# Side-chain substitutions in a nanobody designed against an endosialidase

The target was an endosialidase from Eubacteriales, possibly a single domain of it.

Target sequence: MSVVKELIRTDQDGTISFGNYELTKKTKLTDYEFKGDLYKIKTYNEITRLEKNDNLLYESVPGTAVTELDVNDTKVSYKISGNGNVSVTMGMQDDTEYRVVIDGVVAGHIKTSMGGKLSFSVELTEGKEAAVEIDVVG

Starting nanobody, numbered sequentially along the chain: QVQLQESGGGLVQAGGSLRLSCVASGRVDSTWPRVWFRQAPGKERKFVAAILEDVPVYAESVKGRFTISRDNAKNTVHLQMNSLKPEDTAVYYCHSRLTGSDDEYWGKGTQVTVSS

All structures and outcomes described here were computed, so every statement about binding is a prediction and none is a measurement.

## CDR2 and CDR3 at the target surface

In trial 1, V57T in the binder's CDR2 greatly outperformed the starting design in silico. Valine had rested against target N85, V86, S87 and S121. Threonine, similar in shape but bearing a hydroxyl, kept that packing and added a hydrogen bond to S121, which probably suited this largely polar surface. Nearby, binder V55 reached target F120 and the backbone of binder P56 bonded to S121. This design became the reference, the best so far, on which subsequent substitutions were made.

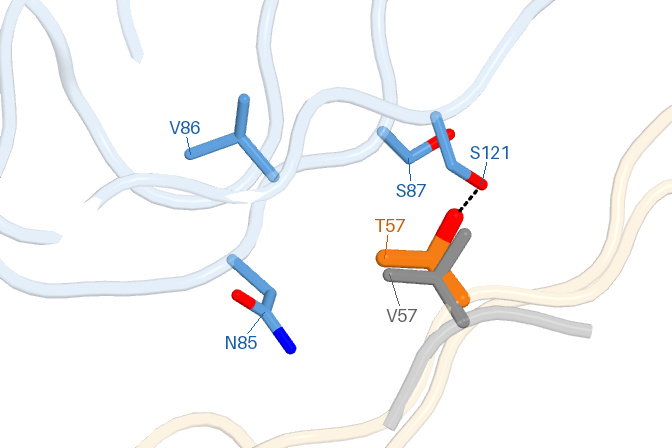
V57T beside target N85, V86, S87 and S121, with the old side chain in gray, the new one in orange and target residues in blue. The close-ups each come from a single predicted structure, whose polar contacts are dashed; the discussion ignores those that don't recur across predictions.

Trial 2 introduced D102L in CDR3, and predicted binding was much weaker. The aspartate had formed salt bridges with target K28, K40 and K42, despite lying near the acidic E51. Leucine made only backbone hydrogen bonds, to target K42 and R49. The likely cost was the removal of a negative charge from a cluster of lysines.

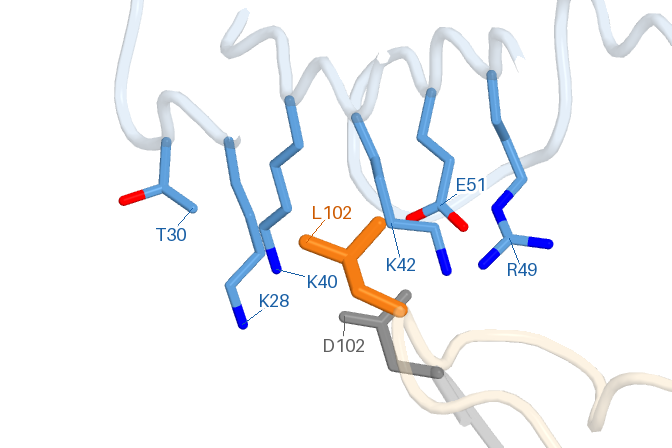
D102L with target K28, T30, K40, K42, R49 and E51.

The CDR2 pair V55N/T57Y, in trial 3, was predicted to be severely damaging. Binder V55 had lain against target F120 and T57 had bonded to S121, but the variant could not be placed reliably on the target. Crowding by tyrosine or the loss of a nonpolar side chain at 55 might have been responsible.

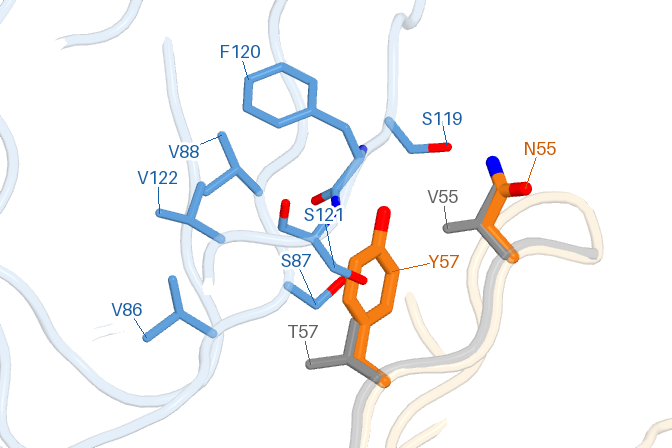
V55N/T57Y, laid onto the earlier design's pose, with target V86, S87, V88 and S119 to V122.

## CDR1 and its neighbors

With V35L in CDR1, trial 4 underperformed the reference by a wide margin in silico. Valine had touched target V61, whereas the leucine variant yielded no dependable binding arrangement. Since both residues are hydrophobic, the result suggested little room for a longer side chain.

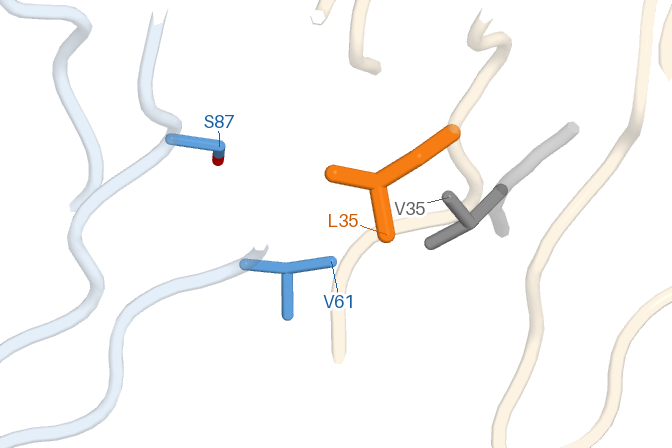
V35L with target V61 and S87.

Trial 5 combined T31N in CDR1 with E53K in CDR2 and was predicted to bind more weakly. Asparagine sat more closely against target K117 than threonine had, while position 53 went from grazing target S119 to grazing S113. Placing a lysine in the vicinity of target K117 may have been unfavorable, but these light contacts offered no clear explanation.

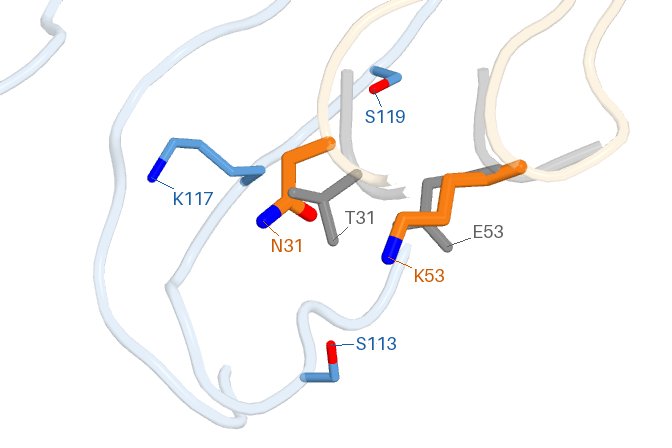
T31N/E53K with target S113, K117 and S119.

## CDR3 and the charged patch

Predicted binding was far weaker for S101G/D102V in trial 6. Serine's faint contact with target R49 disappeared, and valine retained none of the aspartate's salt bridges to K28, K40 and K42. Glycine may also have loosened the loop, although trial 2 had shown that replacing D102 with a hydrophobic residue could suffice for a large loss.

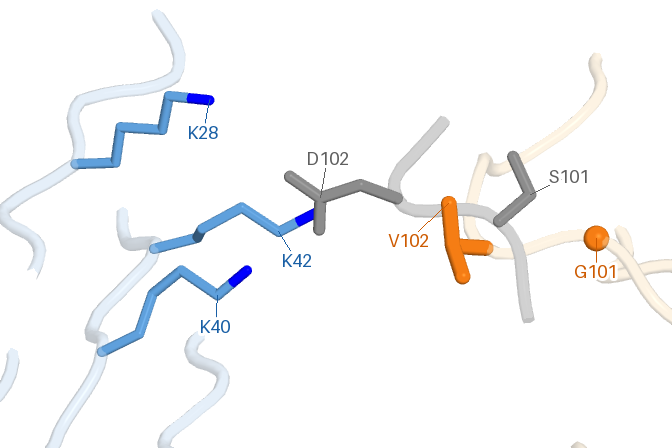
S101G/D102V with target K28, K40 and K42.

R97S, in trial 7, was predicted to be tolerated, with no clear gain. The CDR3 arginine had paired with target E59 while sitting near the positive K42 and R49; serine merely brushed I47 and E59. The lost attraction and the relieved repulsion plausibly cancelled. The reference kept R97.

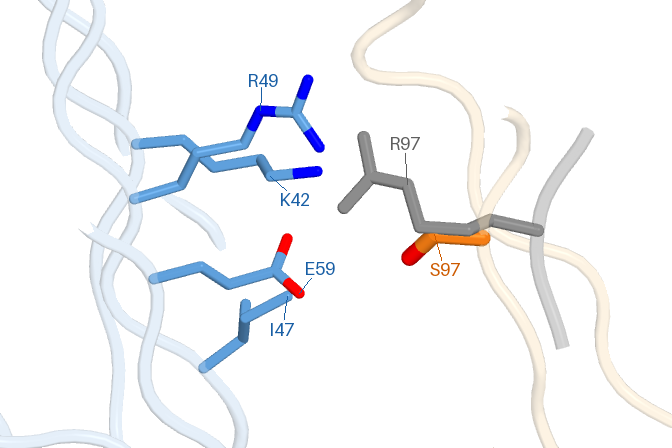
R97S with target K42, I47, R49 and E59.

## The strands around S87, T89 and V61

Trial 8 paired L52N in CDR2 with T99P in CDR3 and outperformed the reference in silico. Leucine had leaned on target T89 and S119, whereas asparagine hydrogen-bonded to both and to S87. Binder E53 also gained a bond to target S113. Neither residue at 99 held a lasting contact, though proline could have restrained the loop. The gain could not be assigned to either substitution, and both entered the reference.

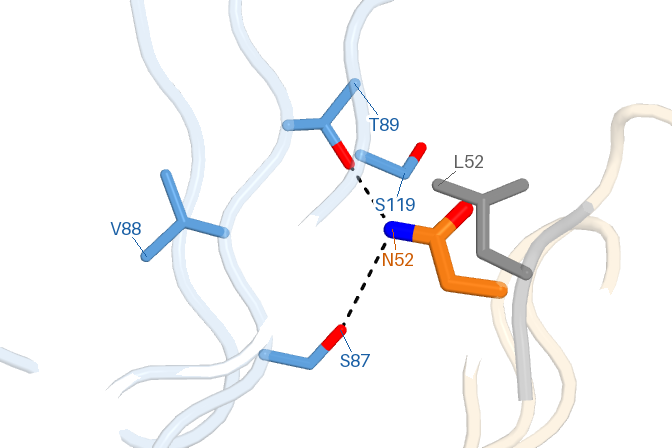
L52N with target S87, V88, T89 and S119.

P33M/S101D was predicted to be advantageous in trial 9. Neither original residue had engaged the target consistently. Methionine in CDR1 now reached target V61, extending a hydrophobic contact, and D101 in CDR3 bonded through its backbone to target R49. Binder P99 also settled against target T89 and made a backbone hydrogen bond to K117. Better packing, a reseated CDR3 or added negative charge near basic residues could each have contributed. Both substitutions were carried into the new reference.

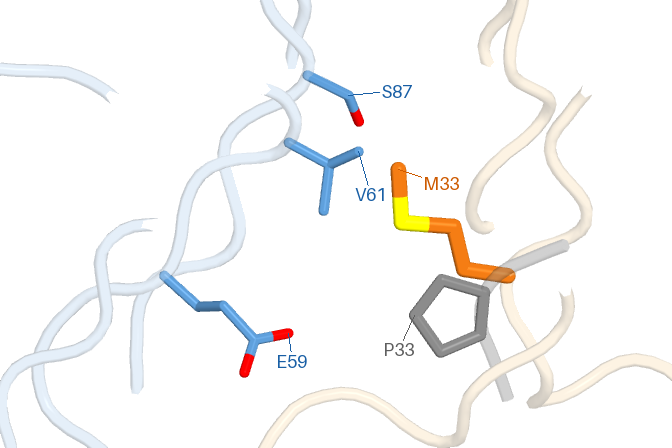
P33M with target E59, V61 and S87.

Trial 10 restored two starting residues with T57V/P99T, and predicted binding weakened. Valine preserved the packing on target N85, V86 and S87 but lost the bond to S121. T99 exchanged proline's contact with target T89 and backbone bond to K117 for packing on K117 and a backbone bond to R49. Binder G100 and D101 lost backbone bonds to target E59 and R49, respectively. The decline agreed with trial 1, though the rearranged CDR3 may have shared responsibility.

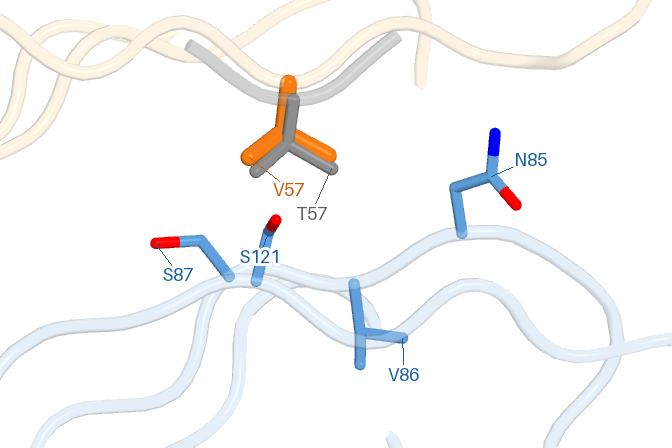
T57V with target N85, V86, S87 and S121.

In trial 11, V55F underperformed the reference in silico. The larger ring lay against target I110 and S119 instead of F120, and the backbone bonds from binder P99 to target K117 and from binder D101 to target R49 disappeared. The added bulk may have shifted the nanobody enough to disturb CDR3.

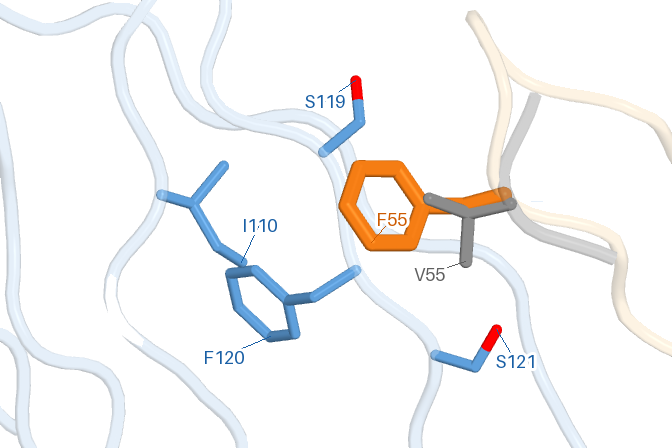
V55F with target I110, S119, F120 and S121.

Y58N/L98I left predicted binding essentially unchanged in trial 12 and was not retained. Position 58 in CDR2 bonded to target N85 through its backbone, which asparagine could do as well as tyrosine. At 98 in CDR3, both isomers only skimmed target K117.

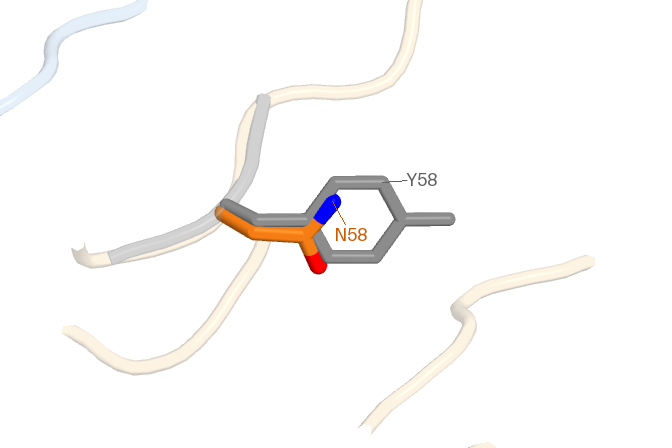
Y58N, with no target residue close enough to be drawn.

## Polar and charged contacts of CDR2 and CDR3

Trial 13 tested P56N/D102E, which was predicted to be neutral, so the reference stood. Asparagine in CDR2 replaced proline's slight contact with target S121 by a backbone hydrogen bond. Glutamate paired with target K40, whereas aspartate in this reference had paired with K42 and R49. Set against the hydrophobic replacements at 102, this suggested that charge mattered more than the exact partner.

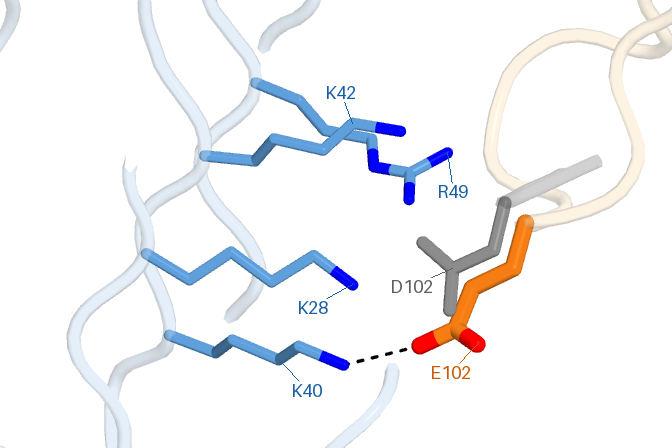
D102E with target K28, K40, K42 and R49.

The P56Y/R97M variant of trial 14 matched the reference in silico without displacing it. Tyrosine, like proline, hardly met target S121. Methionine rested on target I47 and E59, giving up both the salt bridge to E59 and the repulsion from K42 and R49. As in trial 7, the arginine appeared dispensable.

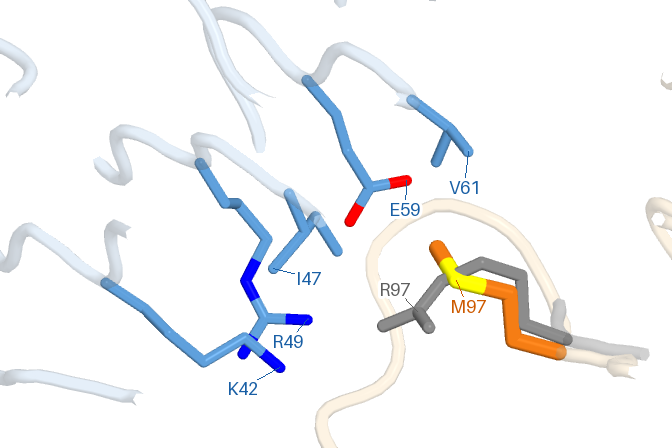
R97M with target K42, I47, R49, E59 and V61.

Reverting position 52 with N52L, in trial 15, made no appreciable difference to predicted binding. Hydrogen bonds to target S87 and T89 gave way to packing on S119. Asparagine was therefore not essential in this background, which hinted that T99P had contributed to the gain in trial 8. N52 stayed in the reference.

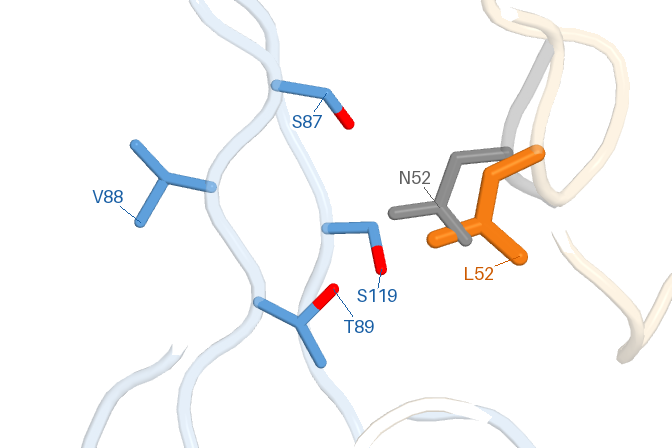
N52L with target S87, V88, T89 and S119.

Y58D/D101E was predicted to be tolerated in trial 16, but offered no improvement and was set aside. Both positions kept their backbone hydrogen bonds, 58 to target N85 and 101 to target R49, probably because these did not depend on the particular side chain. Binder V35 and F37 lost their packing on target V61 without evident cost.

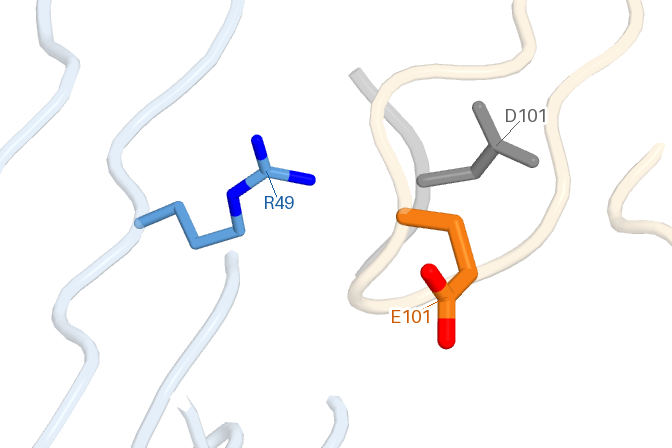
D101E with target R49.

In trial 17, T57V/R97F was predicted to bind much more weakly. Valine again lacked the hydrogen bond to target S121, and phenylalanine lay against target I47 with no salt bridge to E59. Binder P99 lost its contacts with target T89 and K117, and G100 its backbone bond to R49. Trial 1 made the valine a likely cause. Serine and methionine had been tolerated at 97, so any further penalty there probably arose from the rigid ring, whose effect was not isolated.

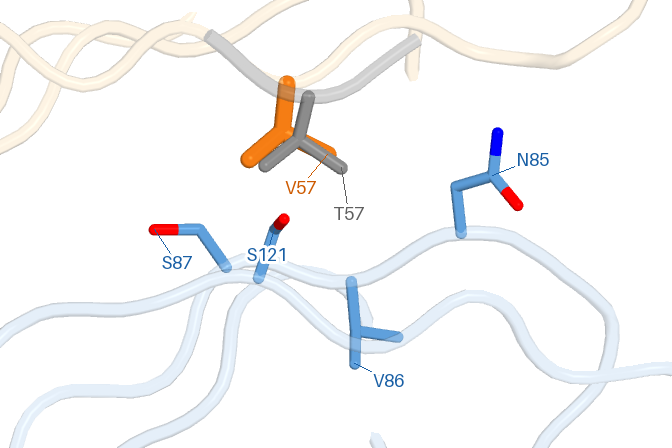
T57V with target N85, V86, S87 and S121.

## The interface as a whole

The best design was the reference established in trial 9, carrying P33M/L52N/V57T/T99P/S101D. It greatly outperformed the starting nanobody in silico, and its interface was predicted with confidence.

Final sequence: QVQLQESGGGLVQAGGSLRLSCVASGRVDSTWMRVWFRQAPGKERKFVAAINEDVPTYAESVKGRFTISRDNAKNTVHLQMNSLKPEDTAVYYCHSRLPGDDDEYWGKGTQVTVSS

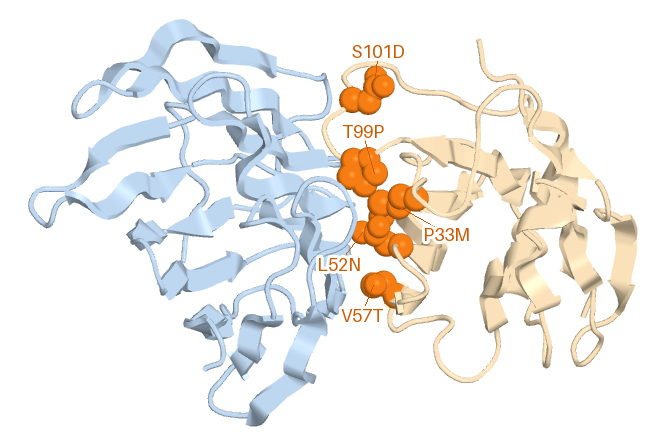
The final complex, with the target in pale blue, the binder in pale orange and side chains that differ from the start as orange spheres.

The predictions favored two features most clearly: a small hydroxyl-bearing residue at binder position 57, packed on target N85 to S87 and bonded to S121, and an acidic residue at 102, facing the basic patch around target K40, K42 and R49. They also favored compact valines at 35 and 55, beside target V61 and F120. M33, P99 and D101 belonged to the improved design, although none was tested alone. Binder F37, R45, F47, E60, K63, E104 and W106 supplied further contacts but were never varied.

Position 52 accepted asparagine or leucine, 97 accepted arginine, serine or methionine, and 56, 58 and 98 tolerated the replacements tried. The predictions argued against hydrophobic residues at 102, larger side chains at 35 or 55, and valine at 57. Tyrosine at 57, phenylalanine at 97, asparagine at 31 or 55, lysine at 53 and glycine at 101 appeared only in unfavorable pairs, and so warranted caution.